The target is a DUF1349 domain-containing protein from Bacteroidota.

Target sequence: MKTKFITCLALFGIIIFSSCNNSSKENKTEEKTTEKISDSAFVRGNPCDIKLEKIHFTKSINGADTLAKVDEKKNIQFHVGEKKDYFSDPNNKLSNNTAPILLSKIDNTKPFTITAKVSPEFTTGGLYNAGVLYLYVNDSFYQKFCFEQDERGNHRIVTVRTIGTSDDNNHDVVKGKTVYMKISSDTQTVASYYSLDNKTWQMVRLYKNNYPAELWGGISAQCPVEKGTTSYFEEISLEQKSVKDFRLGI

Starting minibinder sequence: MDIEKIISGMTDEEAEAFLKALGEELKAAVEQADADGDEEAEEAYESLLYDALVQAYMVYLRMQ

Modelled complex:
């Protein structure tokens, strides 16, 4: 049993290393620094018009409106290409704001709940592939709520709160390829939940609602490592009312 | 195998290329072990695969 692995490794290390060493790829593209002077007149994202039964997406970040395909059942197949992510390293050294995000406007002076059934394409080697629910204000102020393939190949519930820099939380490992995800607010509190059956909900995070009155909520897919992936979203809903019990998420 | 030690003497460009190629071989090894029903081999290859992928992503981020 170990013989196959050792043989593969030896051949790989010799042949491929020599081959790879001949290329000084200068594709270190011009880092996308936001050198632009403050762009308060430069609105992030573009308008769009994707209306489903229980949500109306009206803002597209990073081309999301061309990547999220509405199928015949009015579900969304959200395609995403290589090297797409959203985070701001706690060390303030690196940020990535390239993942496509499809957004609906939320009046945050009222309660709200956004839900979806989320099925990312999990693959062998699909590190950090995820289907995502967002609360979004701008690239420095959001919550990314993921069903994600983690550093050990597990399917994991992950949240990232970004307020200047990102605060990551690795929550439960979930067996399976589909979860229901919910974010709810009663104006004072925001909580995130997941469920395997849309009946019993597990709280993931609960925090004070410090978002501005104009808030965006929506969906995204990310693919930081693979060449591309698709996440599937069904039963997508945005309502201006909260769950009744924030501990149970119902 | 200690992937971090193997690449420690490489440039970022060399490490990225090595890790990318290693990842493809390990992915194939995981899939073959799964098809063979060899759970021990599958787990070992998968562990190495994810180590390589994490390191490749870290190298990519440094190169940005």
């Amino acid at each position: 049993m170990k013989t196959k692995f050792i043989t593969c490794l030896a051949l790989f290390g010799i042949i491929i290393f020599s081959s790879c060493n001949n290329s000084s790829k200068e594709n270190k593209t011009e880092e996308k620094t936001t050198e632009k002077i403050s762009d308060s007149a430069f609105v992030r994202g573009n308008p769009c018009d994707i209306k489903l039964e229980k949500i109306h997406f009206t803002k597209s970040i990073n081309g999301a409106d061309t990547l999220a395909k509405v199928d015949e059942k009015k579900n969304i197949q959200f395609h995403v290409g290589e090297k797409k992510d959203y985070f701001s390293d706690p060390n303030n050294k690196l940020s990535n704001n390239t993942a496509p995000i499809l957004l609906s406007k939320i009046d945050n002076t009222k309660p709200f709940t956004i839900t979806a059934k989320v099925s990312p394409e999990f693959t062998t080697g699909g590190l950090y592939n995820a289907g995502v629910l967002y609360l979004y204000v701008n690239d420095s102020f959001y919550q990314k709520f993921c069903f994600e393939q983690d550093e050990r190949g597990n399917h994991r519930i992950v949240t990232v709160r970004t307020i200047g820099t990102s605060d990551d939380n690795n929550h439960d490992v979930v067996k399976g390829k589909t979860v229901y995800m919910k974010i709810s607010s009663d104006t004072q509190t925001v909580a995130s939940y997941y469920s395997l059956d849309n009946k019993t909900w597990q709280m993931v995070r609960l925090y004070k609602n410090n978002y501005p009155a104009e808030l965006w909520g929506g969906i995204s897919a990310q693919c930081p490592v693979e060449k591309g992936t698709t996440s599937y979203f069904e039963e997508i809903s945005l309502e201006q009312k909260s769950v009744k019990d924030f501990r149970l998420g119902i | 195998m200690d992937i971090e030690k193997i690449i420690s003497g490489m440039t970022d460009e060399e490490a990225e290329a090595f890790l990318k190629a290693l990842g493809e071989e390990l992915k194939a090894a995981v899939e073959q072990a799964d098809a063979d029903g060899d759970e021990e081999a599958e787990e070992a290859y998968e562990s190495l695969l994810y180590d390589a992928l994490v390191q490749a992503y870290m190298v990519y981020l440094r190169m940005q």

All structures and binding outcomes here are computed predictions, and none was measured in an experiment.

Q: Met58, in the binder's third helix, has no lasting contact with the target. What does Met58Glu do?

A: Predicted affinity rises, and this candidate becomes the incumbent, the design on which further substitutions are made. Glu58 makes no lasting contact either, but the binder shifts and its Tyr50 now rests against target Gly125. The benefit may be indirect, through placement or overall charge.

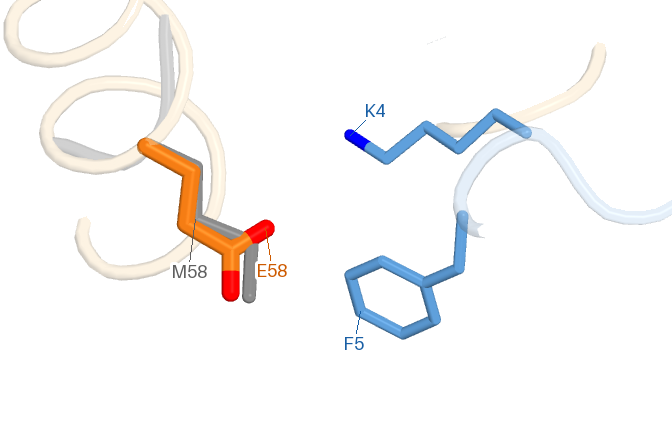
Met58Glu is shown with the old side chain in gray, the new one in orange, and target Lys4 and Phe5 in blue. Only one of the repeated predictions is pictured each time, with dashes for its possible hydrogen bonds; the text goes by what most predictions agree on, which may be fewer bonds.

Q: Binder Lys27 lies against target Thr124, while binder Ser8 and Met63 have no regular partners. How do Ser8Met, Lys27Glu and Met63Glu fare together?

A: The combination is computed to be strongly unfavorable and is dropped. The binder sits differently, with Glu27 still against target Thr124 and Glu63 meeting target Ser19. Added negative charge may suit this acid-rich site poorly, but no single substitution can be blamed.

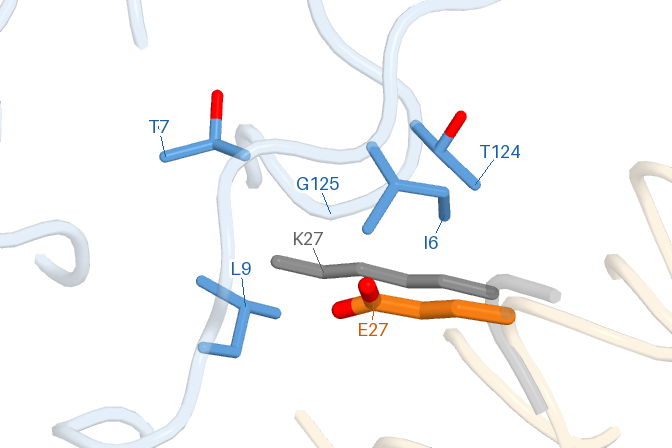
Lys27Glu is shown with target Ile6, Thr7, Leu9, Thr124 and Gly125.

Q: Binder Tyr57 hydrogen-bonds to target Asp85 and nestles against Tyr128, Pro224 and Val225. What follows from Tyr57Trp?

A: Predicted affinity falls sharply, so tyrosine stays. Tryptophan keeps the nonpolar contacts but lacks the bond to Asp85, and as the binder moves, its Leu61 leaves target Phe87. The larger ring probably fits this spot less well.

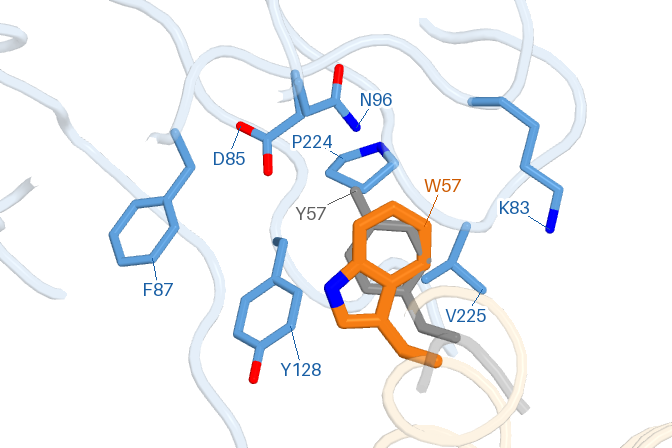
Tyr57Trp appears among target residues including Asp85, Phe87, Tyr128, Pro224 and Val225.

Q: Binder Tyr50 hydrogen-bonds to target Gln149 and the Gly125 backbone, and lies against Gly125, Leu127, Glu151, Arg152 and Gly153. Binder Leu49 also touches Gly125, while Lys5 has no steady partner. What happens with Lys5Arg, Leu49Phe and Tyr50Phe?

A: This set is computed to be highly unfavorable, and the incumbent stands. The candidate cannot be placed reliably on the target, so its contacts are unknown. Losing the tyrosine hydroxyl is a plausible cause, though crowding by Phe49 could also contribute.

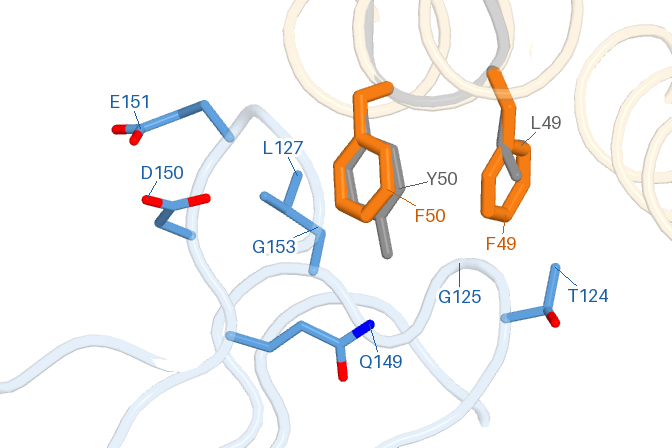
Tyr50Phe and Leu49Phe are drawn with target residues including Gly125, Leu127, Gln149 and Glu151.

Q: Binder Leu61 touches target Phe87 and Leu94, whereas binder Lys5 and Arg62 make no persistent contact. What is the effect of Lys5Tyr, Leu61Val and Arg62Phe?

A: Predicted affinity falls, and none is kept. In a shifted pose, Val61 retains target Leu94 but not Phe87, Phe62 grazes target Lys93, and Tyr5 finds no partner. Valine's shorter reach may matter, but its effect is not isolated.

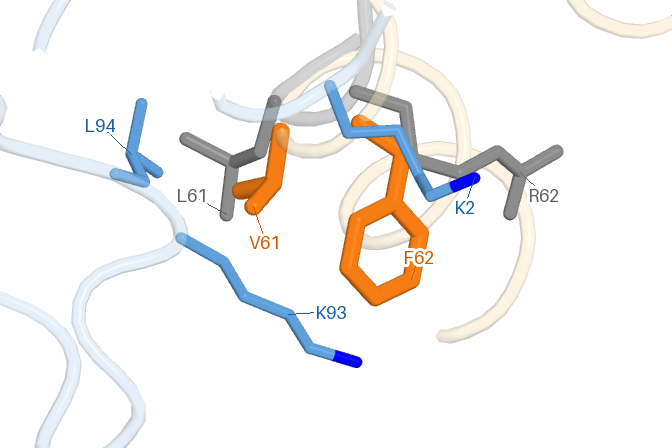
Leu61Val and Arg62Phe are shown with target Lys2, Lys93 and Leu94.

Q: Glu16, in the binder's second helix, only brushes target Lys83. How does Glu16Ser compare?

A: Predicted affinity is essentially unchanged, and Glu16 remains. The binder shifts, and serine makes no lasting contact. The light touch between opposite charges apparently adds little in this design.

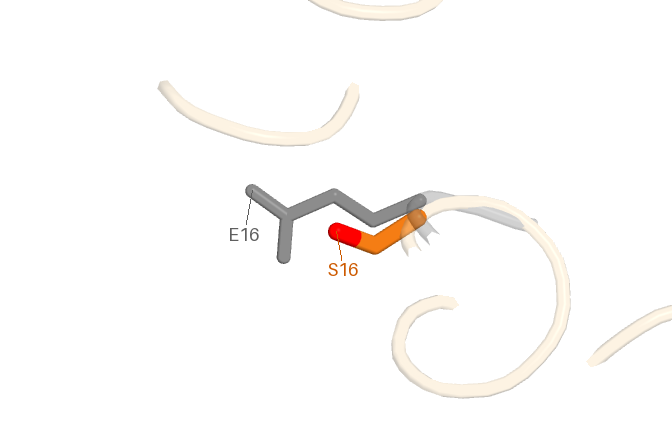
Glu16Ser is shown, with no target residue near enough to draw.

Q: Ser8, in the binder's first helix, has no regular target partner. What comes of Ser8Ala?

A: The substitution is computed to be about neutral and is not adopted. The pose shifts, but alanine also stays out of contact, which probably explains why the hydroxyl is dispensable.

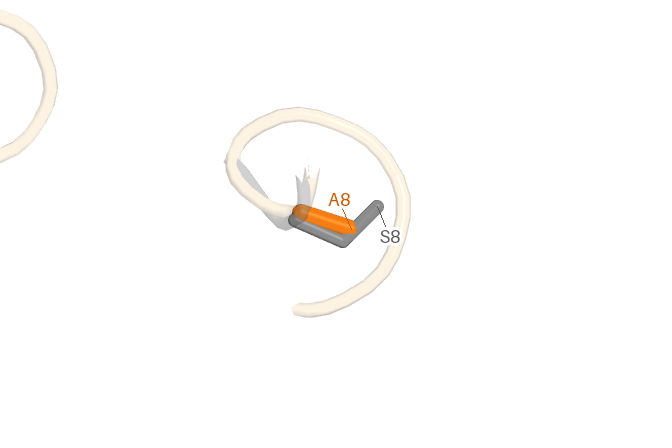
Ser8Ala is shown without any target residue in drawing range.

Q: Binder Asp34, Glu46 and Arg62 all lack steady contact with the target. What do Asp34Lys, Glu46Thr and Arg62Leu do together?

A: They are computed to be favorable, and all three pass into the new incumbent. Lys34 skims target Thr124, Thr46 skims target Arg152, and Leu62 has no partner. The binder resettles around target Thr124: Glu31 hydrogen-bonds to it, Leu49 leans on it, and Tyr50 bonds to its backbone in place of Gly125's. This rearrangement may explain the gain, though no one substitution can take the credit.

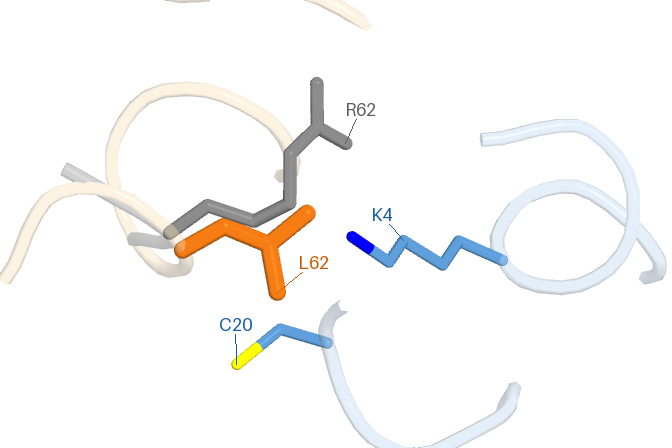
Arg62Leu is shown with target Lys4 and Cys20.

Q: Binder Tyr50 now bonds to target Gln149 and the Thr124 backbone, with its other neighbours unchanged. Binder Val54 touches target Leu127 and Glu151, and binder Tyr60 touches target Lys83. How do Tyr50Phe, Val54Phe and Tyr60Arg fare?

A: Predicted affinity falls steeply, and the candidate is set aside. No dependable bound arrangement emerges. Both candidates carrying Tyr50Phe behave this way, which casts suspicion on the missing hydroxyl, although extra bulk at position 54 or an arginine near target Lys83 could also be responsible.

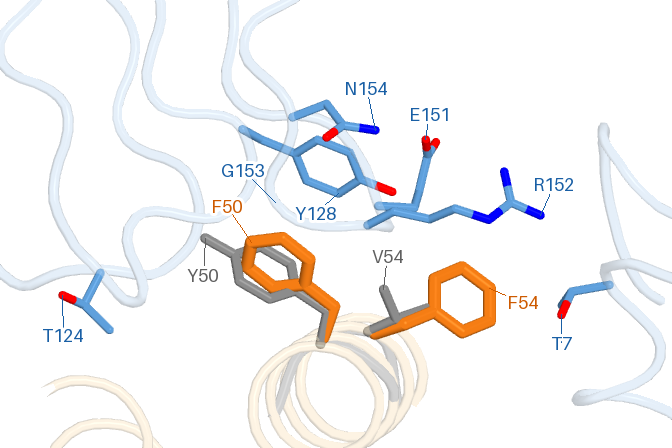
Tyr50Phe and Val54Phe appear with target residues including Thr124, Tyr128, Glu151, Arg152 and Gly153.

Q: Binder Tyr50 bridges the target's Thr124 loop and the stretch from Gln149 to Gly153. What does Tyr50Asn do alone?

A: It is computed to be very unfavorable, so Tyr50 is retained. In a shifted pose, asparagine bonds to the backbone of target Glu151 and touches Glu151 and Arg152, but loses tyrosine's other partners. A small polar side chain seems unable to replace a ring that both fills the space and carries a hydroxyl across it.

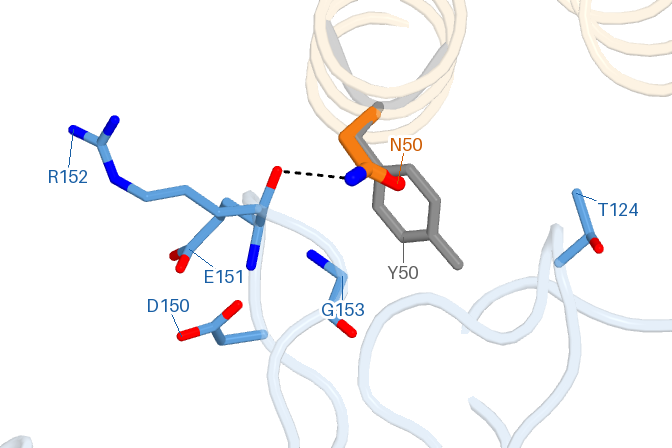
Tyr50Asn is shown with target Thr124, Asp150, Glu151, Arg152 and Gly153.

Q: Binder Leu53 sits against target Gly125 and Leu127. What is the result of Leu53Thr?

A: Predicted affinity holds roughly level, and the incumbent keeps leucine. Thr53 touches only Leu127. As the binder shifts, its Leu49 meets target Gly125 and its Tyr50 meets target Gly126, while the bonds from Tyr50 to the target Thr124 backbone and from Tyr57 to target Asp85 disappear. The new packing may offset these losses, and neither bond appears indispensable.

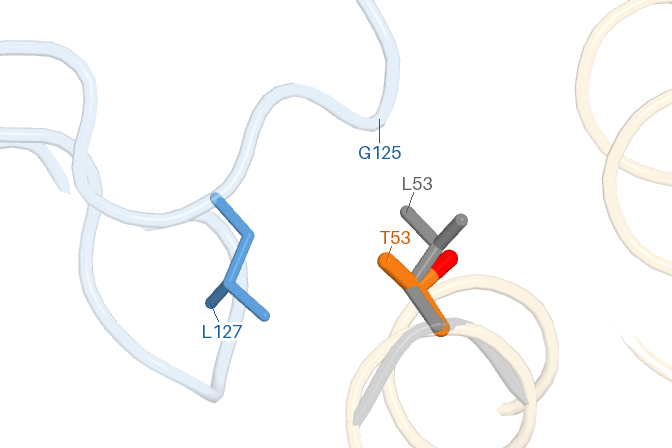
Leu53Thr is drawn beside target Gly125 and Leu127.

Q: Ala56, in the binder's third helix, makes no sustained target contact. What happens with Ala56Leu?

A: Predicted affinity rises, making this candidate the incumbent. Leu56 reaches target Val225, and with the accompanying shift, binder Tyr60 also meets Val225 and binder Gln64 meets target Asn96. Binder Lys20 moves away from the similarly charged target Lys83, though it lies near target Lys227. Covering the nonpolar valine with a longer hydrophobic side chain is the likely benefit.

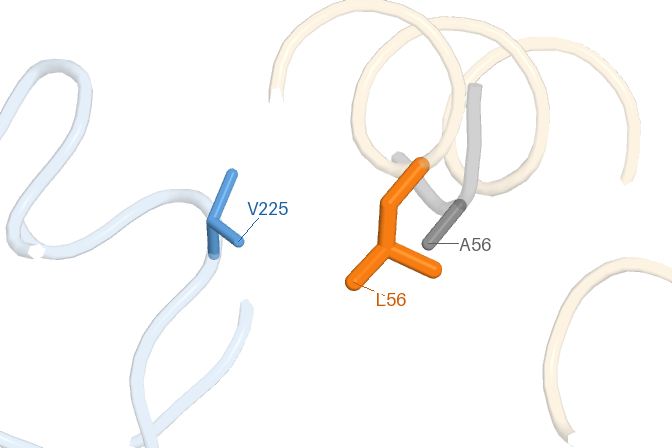
Ala56Leu is shown with target Val225.

Q: Binder Val59 has no consistent partner on the target. How does Val59Arg compare?

A: The change is computed to be unfavorable, and valine stays. Arg59 has no partner either. Elsewhere, binder Phe18, Ala21 and Glu25 pick up target Phe12, and binder Lys27 loses target Gly125. These contacts do not clearly explain the result.

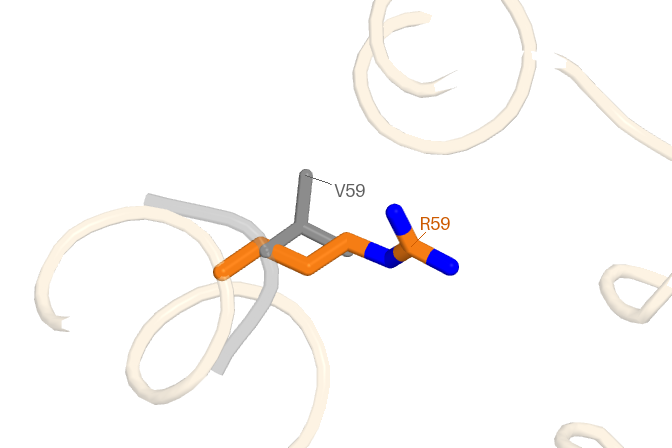
Val59Arg is shown, with no target residue close enough to include.

Q: In the incumbent, binder Leu61 makes only glancing contact with target Asp89 and Leu94. What does Leu61Gln do?

A: There is no appreciable change in predicted affinity, and the substitution is not carried forward. Gln61 rests on target Leu94 and hydrogen-bonds to target Asn96, while the binder shifts and its Gln64 lets go of Asn96. The gains and the loss may cancel.

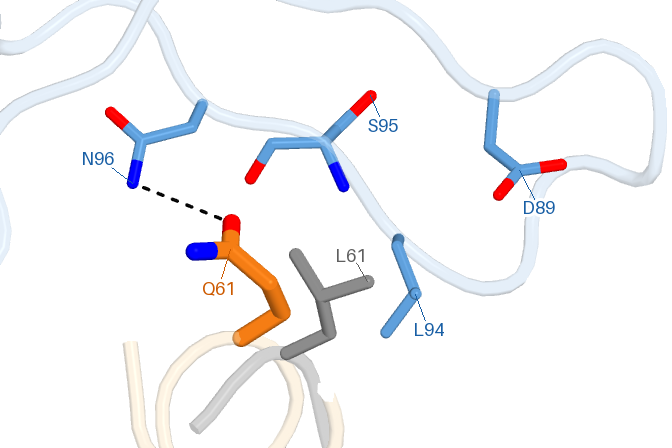
Leu61Gln appears with target Asp89, Leu94, Ser95 and Asn96.

Q: Binder Tyr60 lies against target Lys83 and Val225. What follows from Tyr60Glu?

A: This candidate is computed to be about even with the incumbent, which stays. Glu60 keeps Lys83 but not Val225, and in the shifted pose binder Gln64 leaves target Asn96. Attraction between glutamate and lysine may make up for the lost packing.

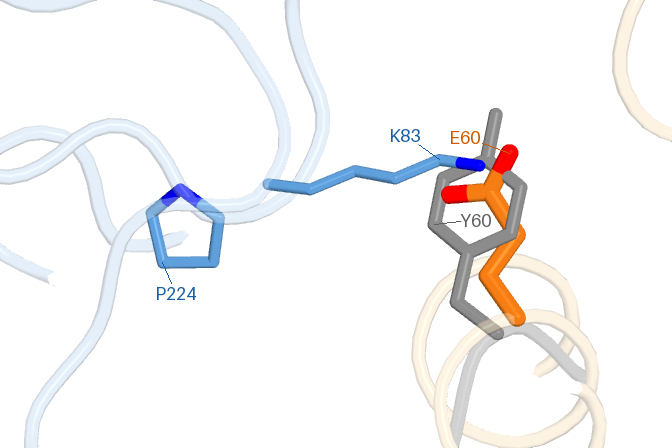
Tyr60Glu is shown with target Lys83 and Pro224.

The best design of the series carries Asp34Lys, Glu46Thr, Ala56Leu, Met58Glu and Arg62Leu. Its predicted affinity is far above that of the start, and its interface is modelled with confidence.

Final sequence: MDIEKIISGMTDEEAEAFLKALGEELKAAVEQAKADGDEEAEEAYTSLLYDALVQLYEVYLLMQ

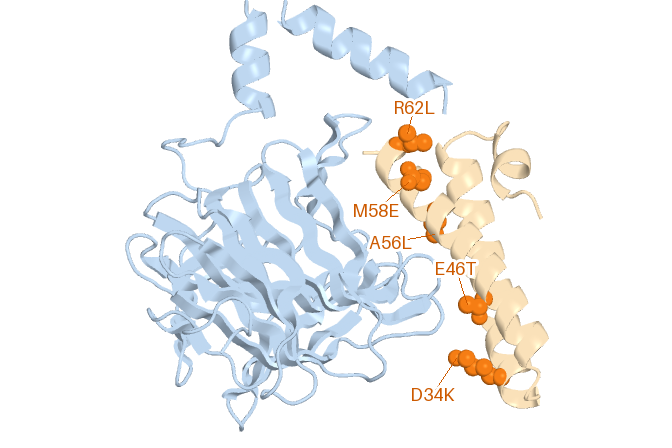
The whole final complex is shown with the target in pale blue, the binder in pale orange, and side chains that differ from the start as orange spheres.

The predictions favor a binder whose third helix carries the interface, anchored by tyrosines at positions 50 and 57. Tyr50 supplies a ring against target Leu127 and Glu151 to Gly153, along with hydrogen bonds to Gln149 and the Thr124 backbone. Tyr57 fits against target Tyr128, Pro224 and Val225 and bonds to Asp85. Between them, leucine is preferred to alanine at position 56, where it reaches target Val225, and Val54 lies against target Leu127 and Glu151. Glutamate is favored over methionine at 58, and Lys34, Thr46 and Leu62 are favored as a group, although these four hardly contact the target.

Other binder positions are more forgiving: 53 accepts threonine, 60 glutamate, 61 glutamine, 16 serine and 8 alanine. The predictions argue against asparagine at 50, tryptophan at 57 and arginine at 59. They also cast doubt on phenylalanine at 49, 50 or 54, glutamate at 27, arginine at 60 and valine at 61, though each of these appears only alongside other substitutions.